# Editing a minibinder against an MPN domain-containing protein

The site on this gammaproteobacterial MPN domain-containing protein poses a mixed chemical problem: a helix displays oily side chains beside arginines, next to a loop with aromatic rings and exposed backbone. An 80-residue minibinder has to cover the nonpolar surface while accommodating the polar groups around it.

Target sequence: MCHRLRAAAAAEPTREVCGLIGARDGVAVAHYPITNVAPDASRRYHMDPAAQIGAFRAMRLRGETLAAIYHSHPNGPPRPSPRDLREWAYPAALCLIIGLADGRARLQAWRWTPAGFIAHRLPVLRRA

Starting binder: MTAKEMFDKVIALLKKLAEEEPDNKAVKDAVENFEFAAEVQKEEGAKPQAVVKMLKSVLEKVPPSEKVEKAKKIVEEGLQ

All structures and binding effects here are computed, not measured. Each step edits the template, the best binder so far, and is compared with it.

## Step 1: E44W+S57M

Binder E44, on helix 2, rests against target L66; binder S57, on helix 3, meets target P49. The prediction is a probable impairment, and the template stays. No reliable complex emerges; either larger side chain may crowd the interface.

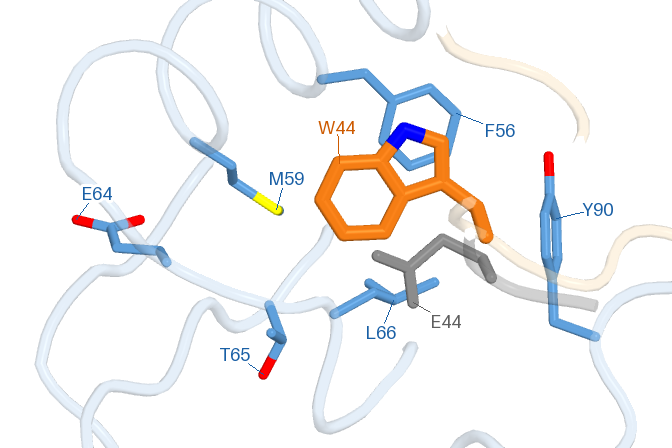
E44W near target F56, L66 and Y90, with the old side chain gray, the new one orange and target residues blue. The close-ups each come from a single predicted structure, whose polar contacts are dashed; some don't hold up in repeat predictions, and the text doesn't count them.

## Step 2: E43A+K47I

Binder E43 forms a salt bridge with target R60. Binder loop residue K47 touches target A89, P91 and W112 and shares a backbone hydrogen bond with A89. The variant is predicted to associate less readily and is dropped. Its placement is uncertain, and the two edits' effects cannot be separated.

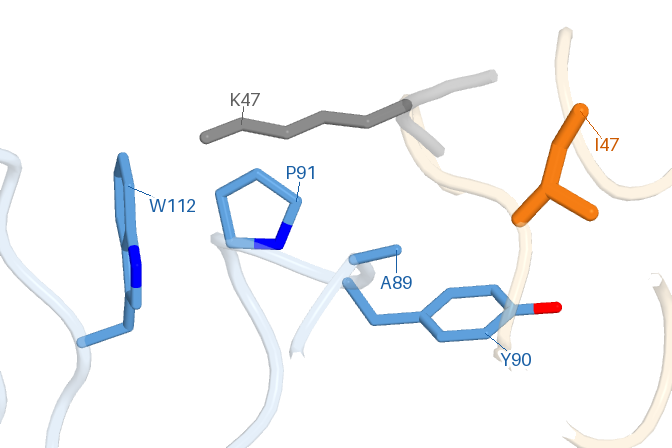
K47I laid onto the template's pose, near target A89, P91 and W112.

## Step 3: K53R+M54E

On binder helix 3, K53 touches target H46 and pairs with target E87, while M54 lies against target I53. Modelled engagement wanes, so the template stands. There is no dependable pose, though a carboxylate facing nonpolar surface is a plausible liability.

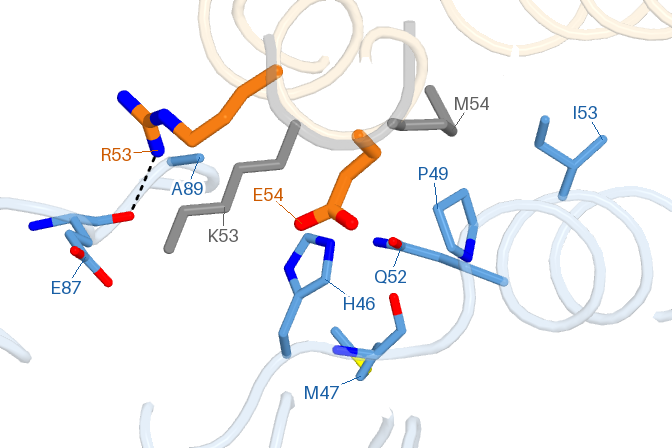
K53R+M54E near target H46, I53 and E87.

## Step 4: F36I

Binder F36, on helix 2, covers target I53, F56 and R57. Predicted binding is stronger, and F36I becomes the template.

The isoleucine retains target F56 and R57. Binder M54 gains target F56, K47 gains target W88, and K53 hydrogen-bonds to target H46, while the binder's E43 bridge and its contacts with W112 and P49 through K47 and S57 lapse. A smaller hydrophobe may let the helices settle more comfortably.

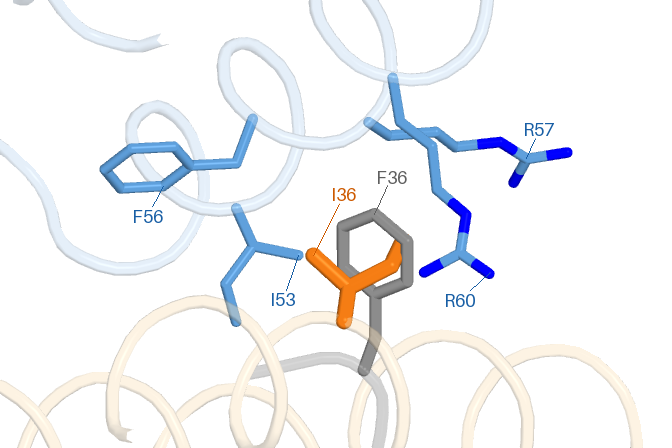
F36I among target I53, F56, R57 and R60.

## Step 5: E32G+K47T

Binder E32 bridges to target R57; binder K47 lies along target W88, A89 and P91, hydrogen-bonding to the backbone of the first two. The computed result is a probable wash, and neither edit is kept.

The bridge goes, and threonine holds only A89, including the backbone bond. Binder I36 and S57 pick up target I53 and P49, perhaps offsetting these and other losses.

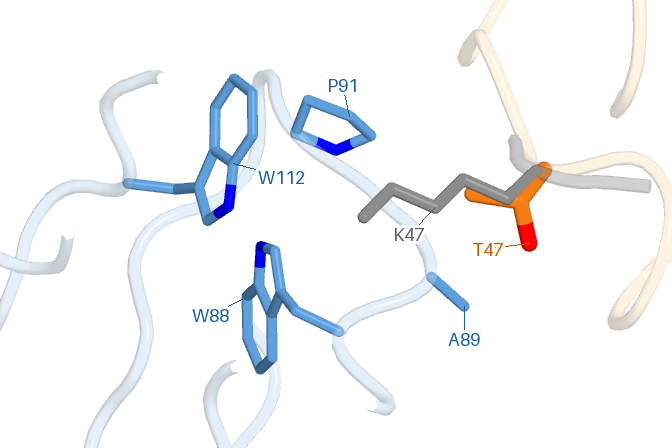
K47T beside target W88, A89 and P91.

## Step 6: A50L+K53R

On binder helix 3, A50 sits against target Y90, and K53 contacts target H46 and P49. The model has this variant associating less readily, so it is set aside. Docking is unresolved. Leucine may not fit beside Y90, but K53R also features in the setback of step 3.

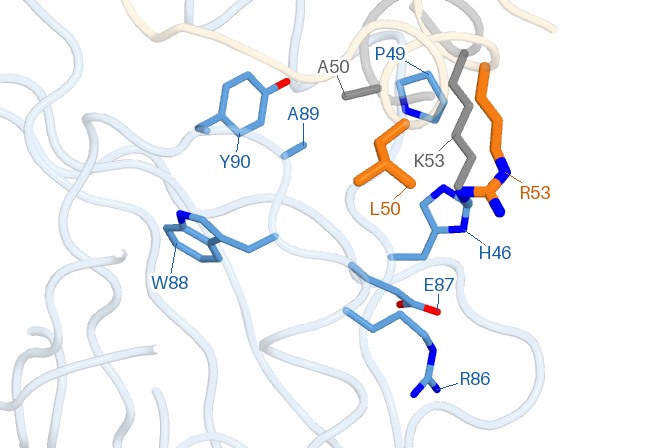
A50L+K53R near target H46, P49 and Y90.

## Step 7: N24S+E43K

Neither binder N24, in a loop, nor binder E43 now touches the target consistently. Predicted engagement intensifies, and both edits enter the template. Neither new residue makes a lasting contact, and binder K53 loses its hydrogen bond to target H46, so the contacts leave the gain unexplained.

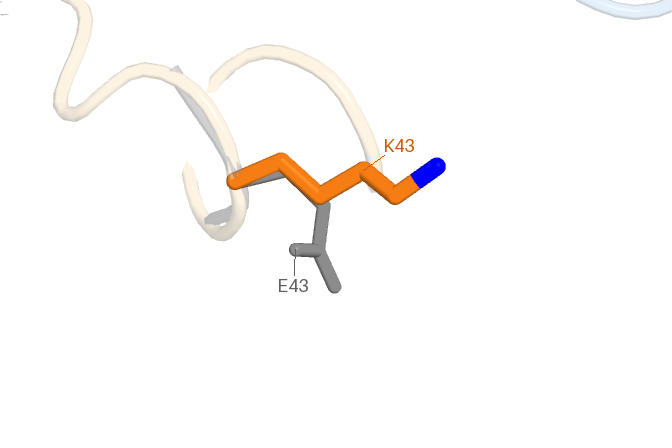
E43K, with no target residue close enough to draw.

## Step 8: L55Q

Binder L55, on helix 3, has no persistent target partner. Computed binding is weaker, and leucine stays. Glutamine only grazes target I53; binder N33 gains a hydrogen bond to target R57, and binder K53 leaves target H46. The leucine may support the binder's own fold.

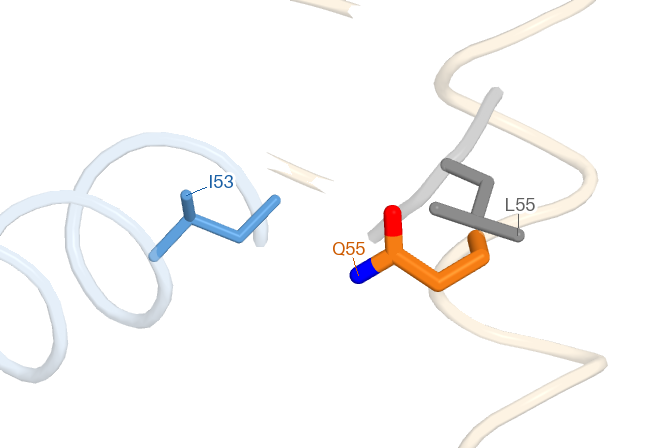
L55Q near target I53.

## Step 9: N33D+G78A

Binder N33, on helix 2, touches target I53; binder G78, on helix 4, is off the interface. The prediction is a probable wash, leaving the template as it is. Aspartate keeps I53 and adds a salt bridge to target R57, while alanine gains no partner. The cost of desolvating the charges may offset their attraction.

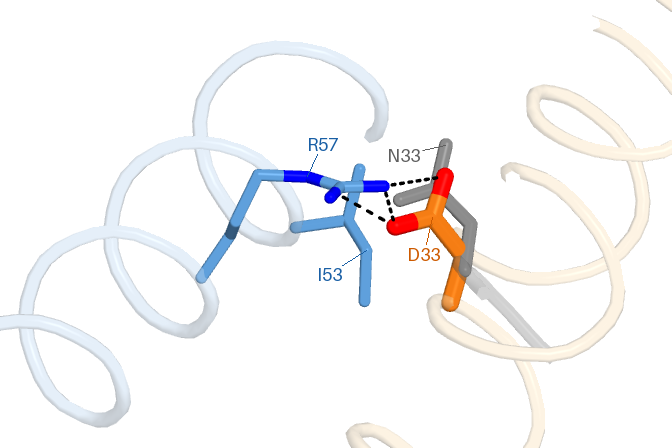
N33D beside target I53 and R57.

## Step 10: V40W+S57I

Binder V40, on helix 2, meets target F56, and binder S57 meets target P49. The variant is expected to associate far less readily and is discarded. The model cannot place it convincingly; added bulk on both helices may hold the surfaces apart.

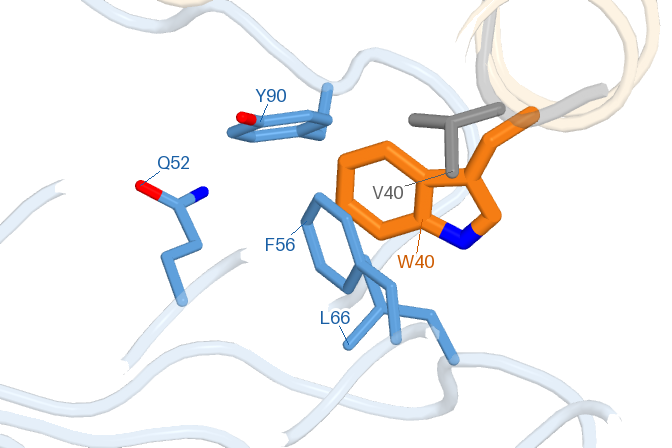
V40W near target F56, L66 and Y90.

## Step 11: M54L+S57D

Binder M54 spans target Q52, I53 and F56, with binder S57 against target P49. Modelled engagement wanes, and the template is retained.

Leucine keeps Q52 and I53 but trades F56 for P49, and aspartate merely brushes target A50. Binder K53 also loses target H46. Methionine's flexible reach may matter, or a charge may be unwelcome near the proline.

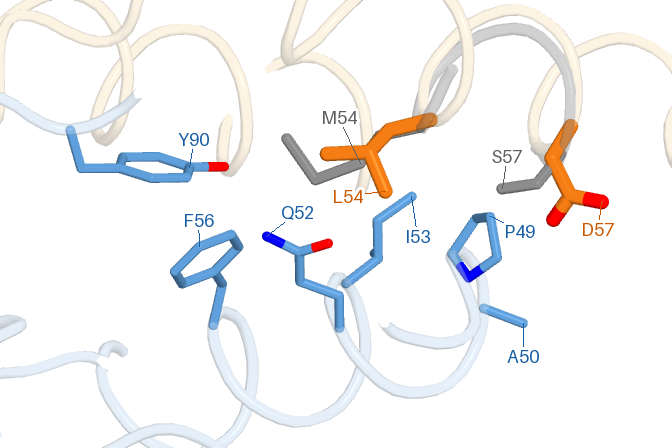
M54L+S57D near target P49, A50, I53 and F56.

## Step 12: N33V+K47Y

Binder N33 touches target I53, and binder K47 hydrogen-bonds to the backbone of target W88 and A89. Predicted binding is much weaker, so neither edit survives. Without a trustworthy pose, it is unclear whether the cost comes from valine near target R57 or a bulky ring against the target loop.

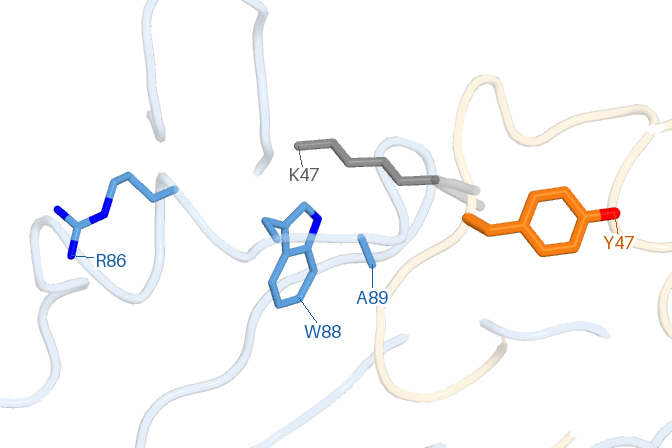
K47Y laid onto the template's pose, near target R86, W88 and A89.

## Step 13: E39F+K47E

Binder E39, on helix 2, bridges to target R60, while binder K47 holds target W88 and A89. The model indicates a probable impairment, and the template stays.

Phenylalanine touches R60 but cannot pair with its charge. Glutamate keeps A89 and loses W88, whose backbone carbonyl would suit a hydrogen-bond donor. Either loss could outweigh a new bond from binder E44 to target L66's backbone.

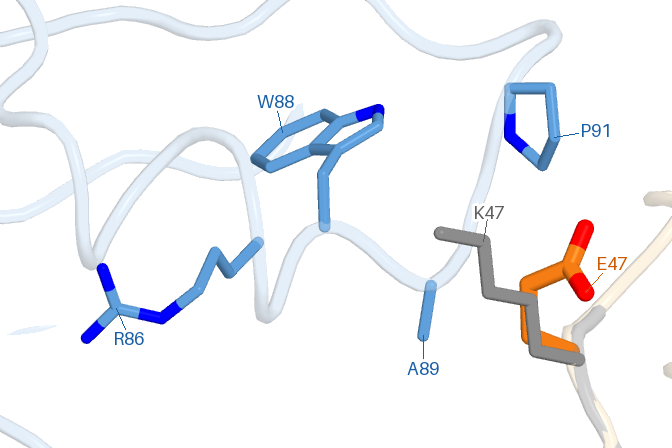
K47E near target W88, A89 and P91.

## Step 14: V10A+N33D

Binder V10, on helix 1, has no regular target contact; binder N33 touches target I53. This variant is predicted to associate more readily and becomes the template.

Aspartate again bridges to target R57, and binder E44 bonds to target L66's backbone. The same bridge accompanies no net gain in step 9, so V10A may contribute indirectly, although it stays off the interface.

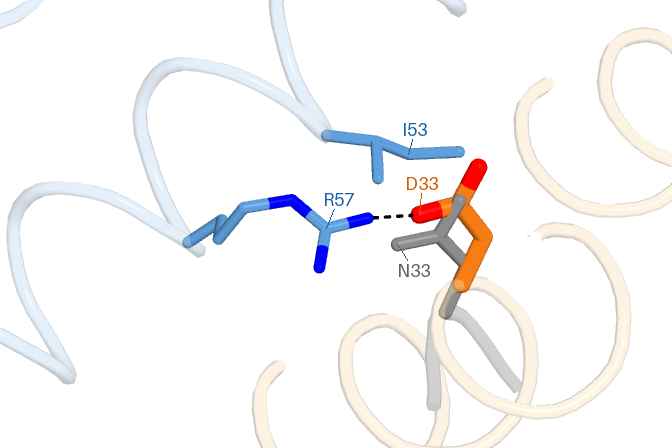
N33D with target I53 and R57.

## Step 15: K4E+G78A

Binder K4 and G78, on helices 1 and 4, both lack stable target contacts. Computed engagement intensifies greatly, and the pair is carried forward.

Neither new residue joins the interface, yet binder A37, E44 and Q49 gain target I53, T65 and A89, respectively. Alanine may steady its helix, and glutamate may suit a helix's N-terminal end and a target site bearing arginines. Neither edit is tested alone.

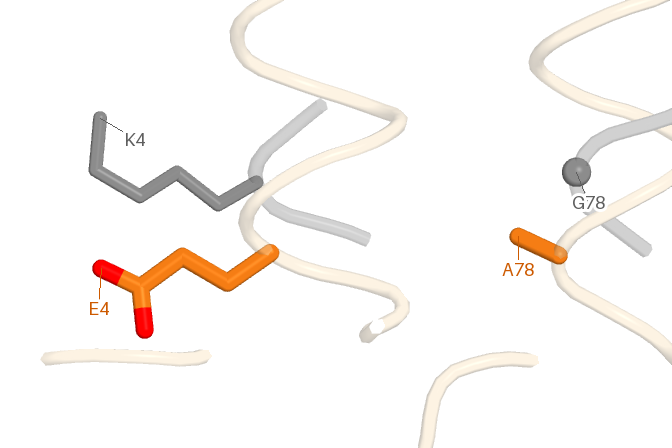
K4E+G78A, with no target residue near enough to draw.

## Step 16: G45F

Binder G45, in the loop between helices 2 and 3, skims target A89 and P91. Predicted binding is far weaker, and glycine stays.

The pose shifts, and phenylalanine only grazes P91. Binder I36 and A37 lose target I53 and binder E44 loses target T65, though new contacts form with target F56 and Y90. The turn may need glycine's backbone freedom.

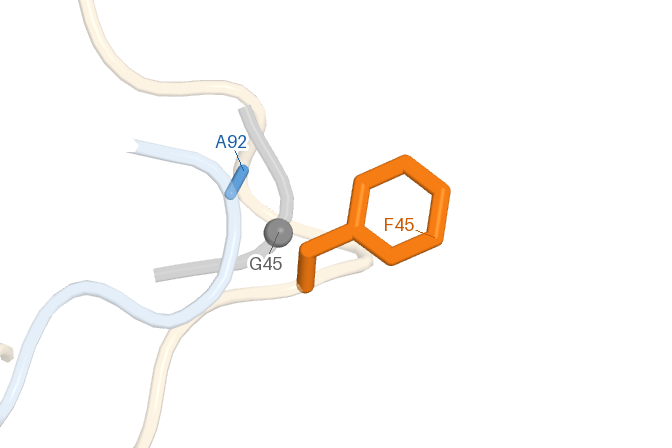
G45F near target A92, with the old binder laid onto the new pose.

## The final design

The best design is that of step 15, K4E+V10A+N24S+N33D+F36I+E43K+G78A. It has a confidently modelled interface and is predicted to bind far better than the start.

Final binder: MTAEEMFDKAIALLKKLAEEEPDSKAVKDAVEDFEIAAEVQKKEGAKPQAVVKMLKSVLEKVPPSEKVEKAKKIVEEALQ

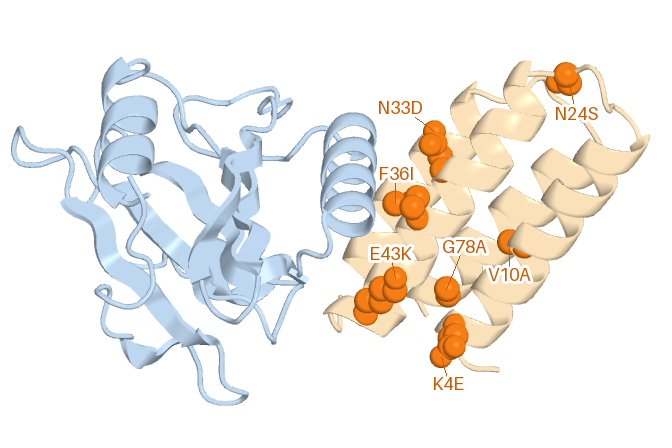
The final complex, with the target pale blue, the binder pale orange and side chains that differ from the start as orange spheres.

## What the target wants

The predictions favor modestly sized hydrophobes over target I53, F56 and Y90, supplied by binder I36, A37, V40, A46, A50 and flexible M54, with small S57 against target P49. Isoleucine over phenylalanine at binder position 36 is the only gain isolated to one edit.

At the rim, the favored design sets acidic binder D33 and E39 against target R57 and R60, although D33's own benefit is uncertain. Binder E44 and K47 hydrogen-bond to the backbone of target L66 and A89. The latter bond uses the binder's main chain and also survives with threonine or glutamate.

The predictions disfavor replacing binder G45 with a bulky ring or L55 with glutamine. Paired edits also caution against extra bulk at binder positions 40, 44, 47, 50, 53 and 57, and acids at 47, 54 and 57. Positions away from the interface deserve attention too, since the largest predicted gain comes from edits there.